# Shaping a nanobody against a plasmid stabilisation protein

An arginine on a helix marks this binding site, with a lysine and another arginine nearby and a hydrophobic stretch of strands and loop alongside. The target is a plasmid stabilisation system protein from Methanomicrobiales, possibly a single domain of it.

Target sequence: MRYTLIYSKRAQRKLKRLPEEAAARIVRALELLAEEEYPHLQVKRLTNLPLFSLRVGTHRVILAFEHRQLVIMAVALDHRKNAYDNL

Starting nanobody: DVQLVESGGGLVQAGGSLRLSCAASGFTISEYFMYWGRQAPGKGREWVSGISDEDGFTAYAKSVKGRFTISRDNAKNTLYLQMNNLKPEDTALYYCARLDLDDFLKEYWGQGTQVTVSS

Modelled complex:
Amino acid sequence: MRYTLIYSKRAQRKLKRLPEEAAARIVRALELLAEEEYPHLQVKRLTNLPLFSLRVGTHRVILAFEHRQLVIMAVALDHRKNAYDNL
Amino acid sequence: DVQLVESGGGLVQAGGSLRLSCAASGFTISEYFMYWGRQAPGKGREWVSGISDEDGFTAYAKSVKGRFTISRDNAKNTLYLQMNNLKPEDTALYYCARLDLDDFLKEYWGQGTQVTVSS
């Protein structure tokens, strides 16, 4: 079964501001996740919230499952990456 | 300062309806993931329903899906929960919350409004 990827406006803006290579890696990882038979097994559920996270390189993606949709809520840097100014 | 003030709770008979309001100040609600949670006496907190920032994607806990509707009025900076077909099991302190998706470790909560559903 395939999921449809839906990107929030917040996620879209963040991806546009990332270096091209980082954004492409994140998009590719999400496309592969949407093709998985059991994508919920490939992500970590956030405690007491109906949200999930997927780590891609130095970033994490916050997402939700809604019916047959993977809704990409946000893309954030790992806490360690925030200590470096390497855009 | 971030403030969330819930209202609209009360005593209602099973099968009845209530609309909860959450007035927000110090921030614009459409810029954050907002949700309703509840806590029944002697129980842990339960996530009830959420609405995403700009896009307005909604989600519901299985126990309330089809009976509750989350919404917001951005002009009034207010979040709503329409609760229909209320059951005794819905009895709880209901609170609204803001979740910072860019810093998801940080949550802001209101003090809550009591909903009591008589059988």

Numbering runs sequentially along each chain, not by an antibody scheme. All structures and binding changes here come from computation rather than experiment. Each mutant is built on the template, the best design so far, and compared with it.

## 1. Asp53→Thr

The binder's Asp53, in CDR2, forms a salt bridge with target Arg10. What happens with threonine there? Predicted binding is weaker. Threonine only grazes the arginine, apparently offering little in exchange for the charge pair.

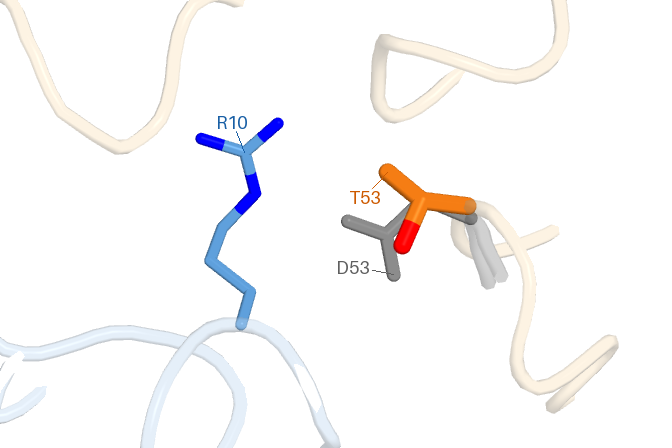
Asp53→Thr beside target Arg10, with the old side chain gray, the new one orange and the target blue. Each close-up shows one of several predicted models, with close polar atoms joined by dashes; some don't hold up in repeat predictions, and the text doesn't count them.

## 2. Ala59→His

Ala59 in CDR2 hardly reaches target Glu66. How does the larger histidine fare? It ranks higher and becomes the template. His59 hydrogen-bonds to Glu66 and rests against both it and target Pro50, so the added reach probably helps.

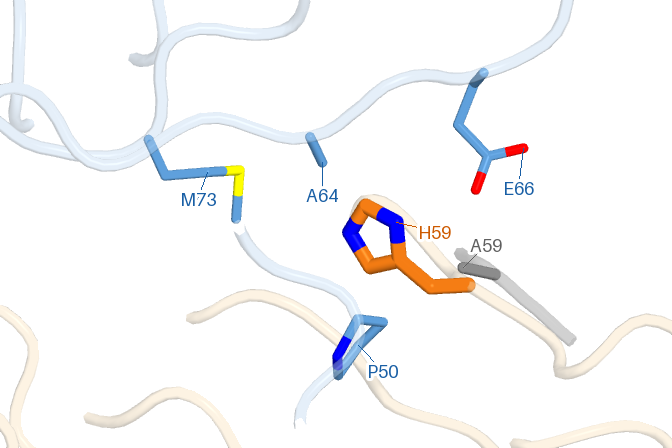
Ala59→His with target Pro50, Ala64, Glu66 and Met73.

## 3. Asp55→Asn

Asp55 in CDR2 lies against target Ser8 and Lys9, hydrogen-bonding to the Lys9 backbone. Can neutral asparagine stand in? The predicted loss is large. Asn55 holds no lasting contact, which suggests that negative charge helps anchor this loop by the basic helix.

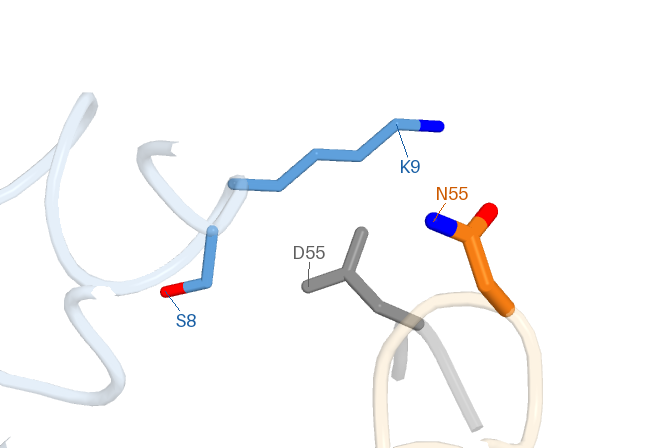
Asp55→Asn with target Ser8 and Lys9.

## 4. Phe33→Trp

Phe33 in CDR1 touches target Pro50, Leu51 and Met73. What does tryptophan's double ring do? The modelled interface deteriorates. Of those partners only Leu51 remains, and other binder residues lose contacts too, perhaps because the ring is too bulky.

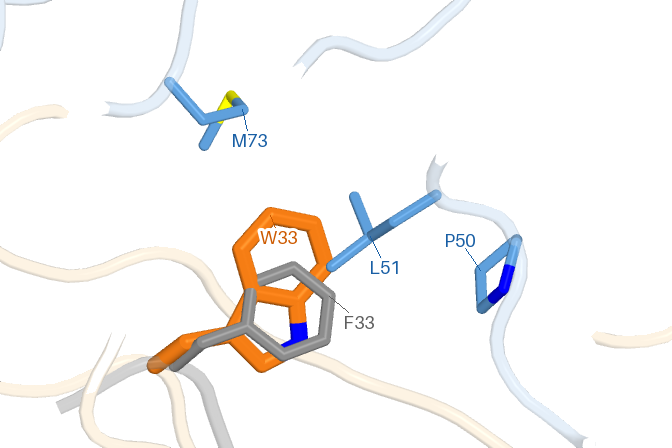
Phe33→Trp with target Pro50, Leu51 and Met73.

## 5. Phe33→Tyr

And if tyrosine takes phenylalanine's place on that same patch? Predicted affinity rises, and Tyr33 joins His59 in the template. It keeps target Leu51 and Met73 while the binder shifts, bringing its Phe57 against target Glu66 and its Phe104 against target Arg60. Other contacts lapse, but the new seating may be the advantage.

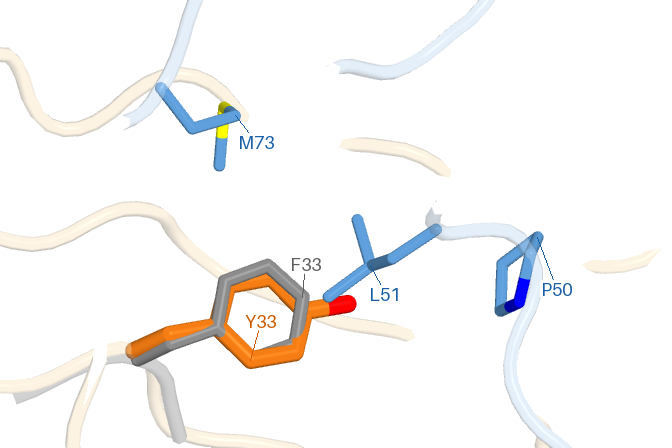
Phe33→Tyr with target Pro50, Leu51 and Met73.

## 6. Asp100→Asn

Asp100 in CDR3 has no regular partner on the target. Does a swap to asparagine matter? The mutant ranks about the same, and the template stays. Asn100 finds no partner either, which likely explains the indifference.

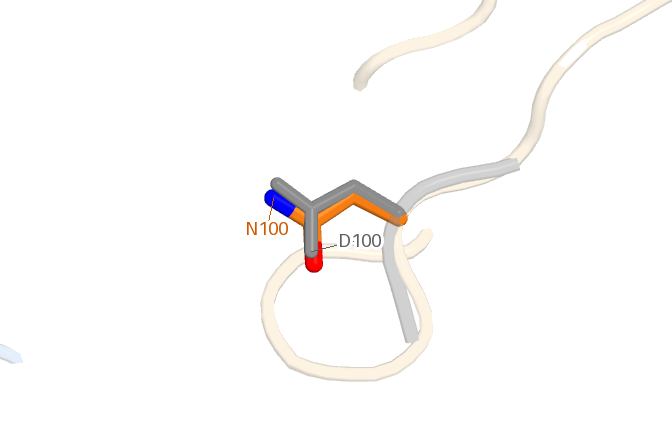
Asp100→Asn, with no target residue near enough to draw.

## 7. Leu101→Gly

Leu101 in CDR3 nestles against target Arg10 and Ala74. What if its side chain goes altogether? The result is a predicted loss. Glycine merely brushes Arg10 and gives up Ala74, presumably leaving a gap where leucine sat.

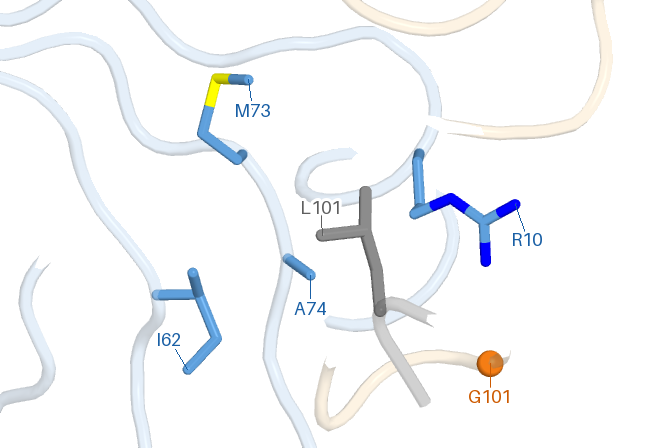
Leu101→Gly with target Arg10, Ile62, Met73 and Ala74.

## 8. Tyr35→Arg

Tyr35 in CDR1 leans on target Leu49. How does long, charged arginine compare? It ranks lower. Arg35 retains Leu49 and adds a hydrogen bond to the backbone of target Asn48, so its contacts do not explain the result. Placing a charge beside leucine may carry a cost.

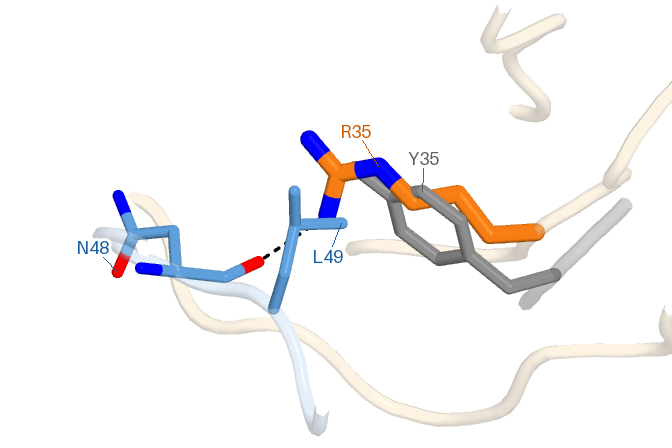
Tyr35→Arg with target Asn48 and Leu49.

## 9. Leu101→Arg

Can arginine fill the binder's Leu101 position, between target Arg10 and Ala74? Predicted affinity falls. Arg101 still touches Arg10 but loses Ala74, and the two neighbouring positive charges probably repel.

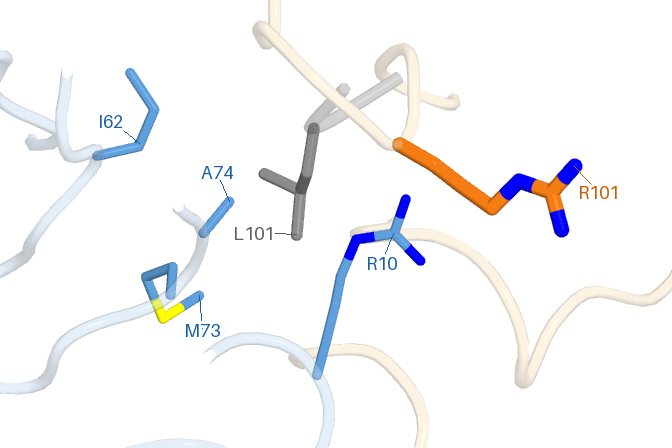
Leu101→Arg with target Arg10, Ile62, Met73 and Ala74.

## 10. Tyr35→Val

Would compact, hydrophobic valine serve where binder Tyr35 meets target Leu49? Predicted binding weakens. Valine scarcely reaches the leucine. Taken with the arginine mutant, this suggests that the position needs both length and an uncharged surface.

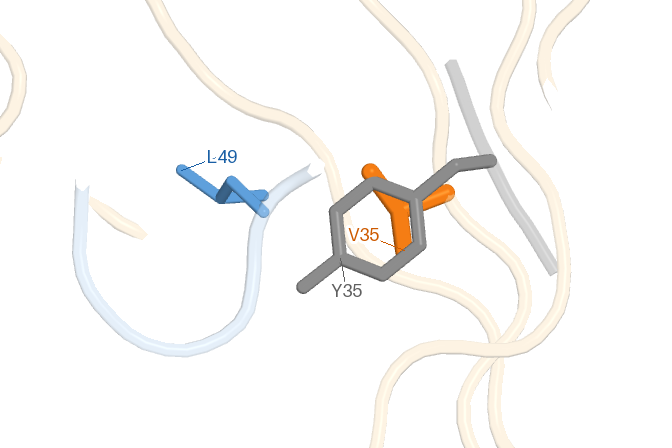
Tyr35→Val with target Leu49.

## 11. Glu54→Trp + Asp55→Tyr + His59→Trp

In CDR2, Glu54 touches target Lys9 and pairs with target Arg13, while Asp55 holds Ser8 and Lys9. Binder His59 now only skims target Pro50, Leu51 and Glu66. What do large aromatics at all three positions bring?

The modelled interface deteriorates sharply. Trp54 keeps Lys9, Tyr55 moves to target Ile6, and Trp59 covers target Pro50, Ala64 and Met73. The binder shifts, losing the Arg13 bridge, the Lys9 backbone bond and the bridge from its Asp53 to Arg10. These polar losses plausibly outweigh the new packing, though no single swap can be blamed.

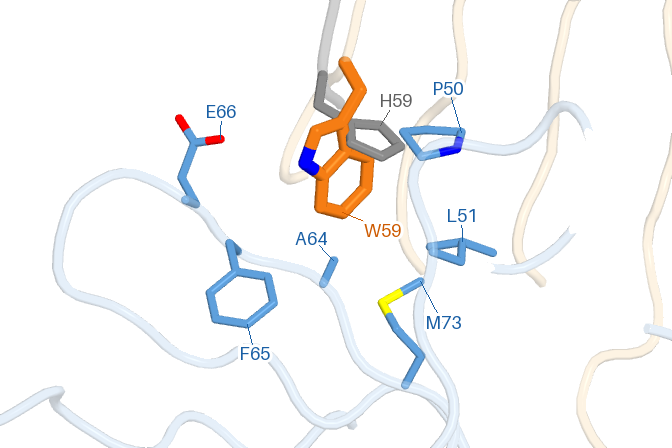
His59→Trp amid target residues including Pro50, Ala64, Glu66 and Met73.

## 12. Asp55→Asn

Binder Asp55 still grips target Ser8 and Lys9. How does asparagine fare now that the template carries Tyr33? It again ranks lower, though less severely. Asn55 makes only glancing contact with target Tyr7, Ser8 and Lys9, and the missing backbone bond is again a likely cause.

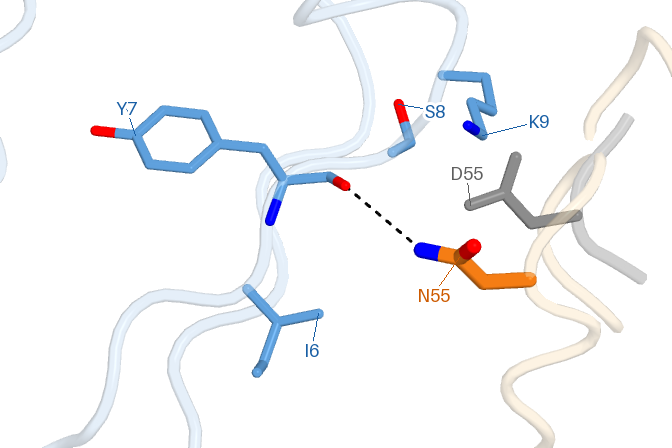
Asp55→Asn with target Ile6, Tyr7, Ser8 and Lys9.

## 13. Leu101→Asp

With binder Leu101 touching target Arg10 and Ala74, what would a negative charge do there? Predicted affinity falls steeply. Asp101 keeps both contacts and forms a salt bridge with Arg10, but the binder moves, and its Asp53 and Asp102 lose their own bridges to that arginine. The new acid seems to compete with the existing ones.

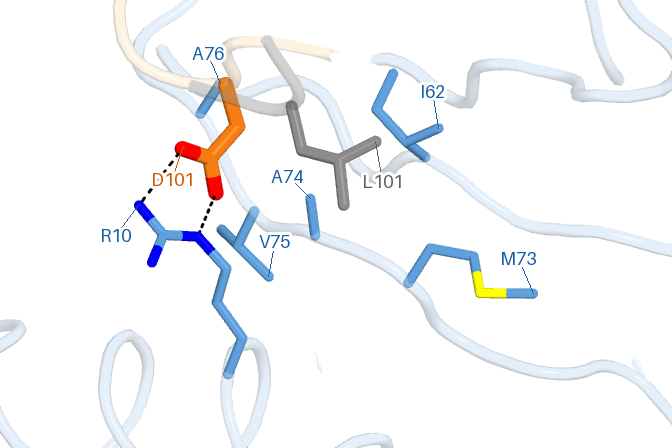
Leu101→Asp amid target residues including Arg10, Ile62 and Ala74.

## 14. Tyr33→Met

Binder Tyr33 spans target Leu51 and Met73. Can flexible methionine do the same job? Predicted binding is far weaker. Like tryptophan, it keeps Leu51 but loses Met73, suggesting that a single aromatic ring fits this patch best.

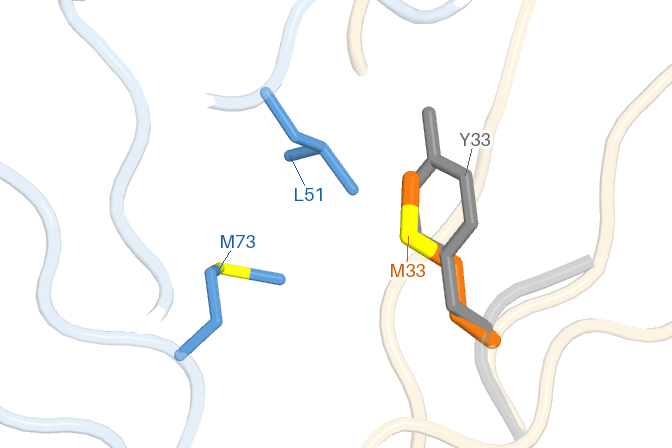
Tyr33→Met with target Leu51 and Met73.

## 15. Leu101→Lys

What about lysine where binder Leu101 meets target Arg10 and Ala74? This swap brings a predicted loss. Lys101 gives up Ala74 and sets its positive charge next to Arg10. Across the variants tried, the position appears to prefer uncharged, hydrophobic bulk.

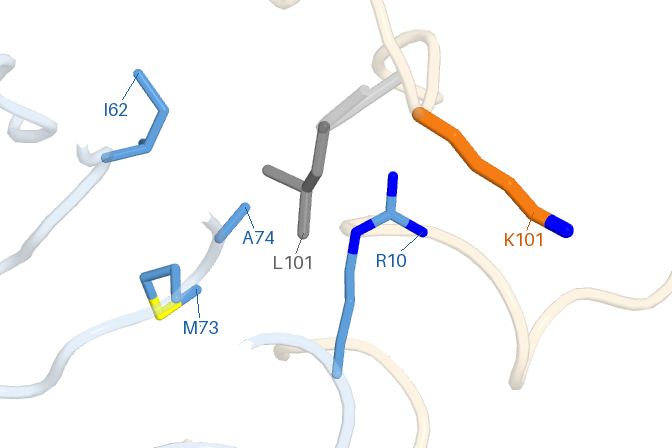
Leu101→Lys with target Arg10, Ile62, Met73 and Ala74.

## 16. Asp53→Pro + Asp100→Asn + Phe104→Asp

On the binder, Asp53 bridges to target Arg10, Asp100 has no steady partner, and Phe104 in CDR3 lies against target Arg60 and Ile62. What follows when all three change?

The modelled interface improves, and all three swaps enter the template. Pro53 rests against Arg10, while Asn100 and Asp104 only graze Arg60. Elsewhere, binder Glu54 gains a salt bridge to Arg10, Phe57 reaches target Met73, and Leu101 makes a backbone hydrogen bond to Arg60. The benefit may lie in this rearrangement, which supplies a replacement bridge not seen with Thr53, but it cannot be assigned to one swap.

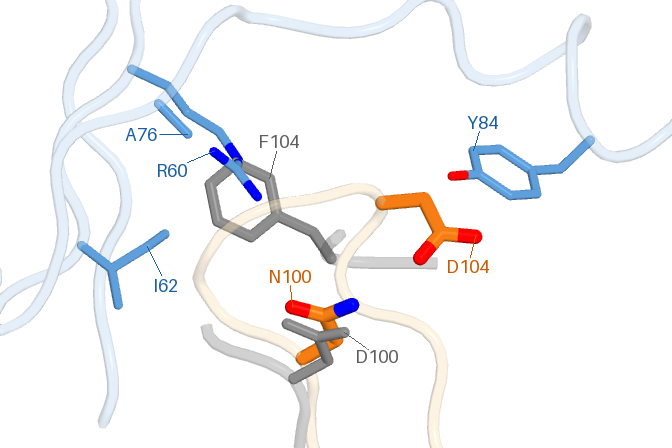
Asp100→Asn + Phe104→Asp with target Arg60, Ile62, Ala76 and Tyr84.

## 17. Asp55→Gln + Phe57→Trp + Glu107→Ile

Binder Asp55 holds target Ser8 and Lys9, Phe57 in CDR2 covers target Glu66, Val71 and Met73, and Glu107 in CDR3 just brushes target Leu49. How does this combination fare?

It ranks far lower. Gln55 preserves aspartate's contacts, backbone bond included, but Trp57 keeps only Val71 and Ile107 makes no lasting contact. Reduced packing at 57 or lost charge at 55 could be responsible, and the effects cannot be separated.

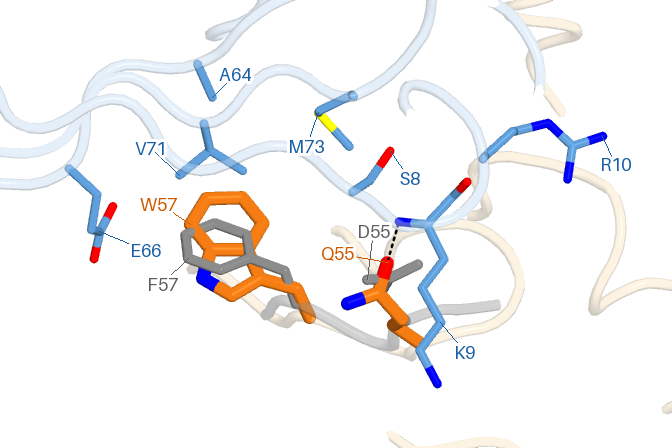
Asp55→Gln + Phe57→Trp amid target residues including Ser8, Lys9, Glu66, Val71 and Met73.

## 18. Asp103→Gly

Asp103 in CDR3 makes a backbone hydrogen bond to target Arg60 and another hydrogen bond to target His79. Does it need its side chain? Predicted binding is essentially unchanged, and the template keeps aspartate. Glycine retains the backbone bond, so the His79 link probably adds little.

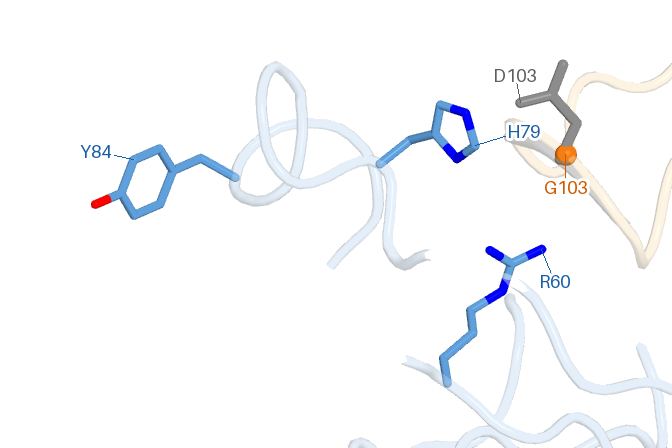
Asp103→Gly with target Arg60, His79 and Tyr84.

## What the predictions favor

The best design carries Phe33→Tyr + Asp53→Pro + Ala59→His + Asp100→Asn + Phe104→Asp. It ranks far higher than the start, and its interface is predicted with confidence.

Final sequence: DVQLVESGGGLVQAGGSLRLSCAASGFTISEYYMYWGRQAPGKGREWVSGISPEDGFTHYAKSVKGRFTISRDNAKNTLYLQMNNLKPEDTALYYCARLNLDDDLKEYWGQGTQVTVSS

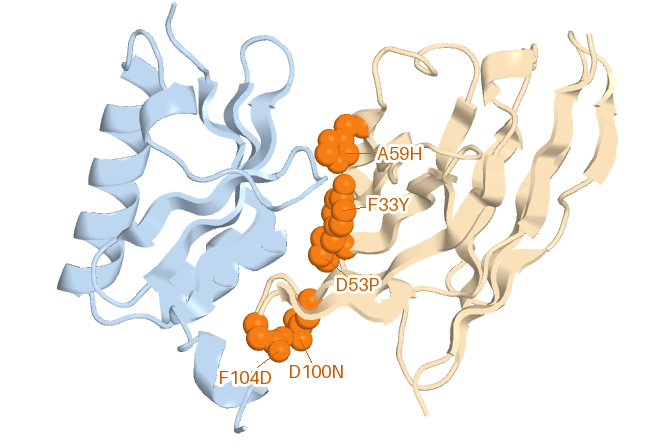
The final complex, with the target pale blue, the binder pale orange and side chains that differ from the start as orange spheres.

At the target's basic helix, the predictions favor well-placed acids on the binder. Glu54 pairs with Arg10 and Arg13, Asp102 pairs with Arg10, and Asp55 bonds to the Lys9 backbone. Proline is accepted at 53 in a design where Glu54 takes over the bridge.

Across the target's strands and loop, they favor closely fitted aromatic or aliphatic side chains: binder Tyr33 on Leu51 and Met73, Tyr35 and framework Trp47 on Leu49, Phe57 on Val71 and Met73, Leu101 on Ile62, Met73 and Ala74, and Leu105 on Leu46 and Ile62. Histidine is preferred to alanine at 59, although its contacts fade in later models. CDR3 adds backbone bonds to target Arg60, while its side chains at 100 and 103 seem to matter little.

The predictions argue against neutralising binder Asp55, putting charge or glycine at 101, shrinking or charging Tyr35, and replacing the single ring at 33 with something bulkier or more flexible. A new salt bridge or hydrogen bond is best judged alongside the contacts it displaces.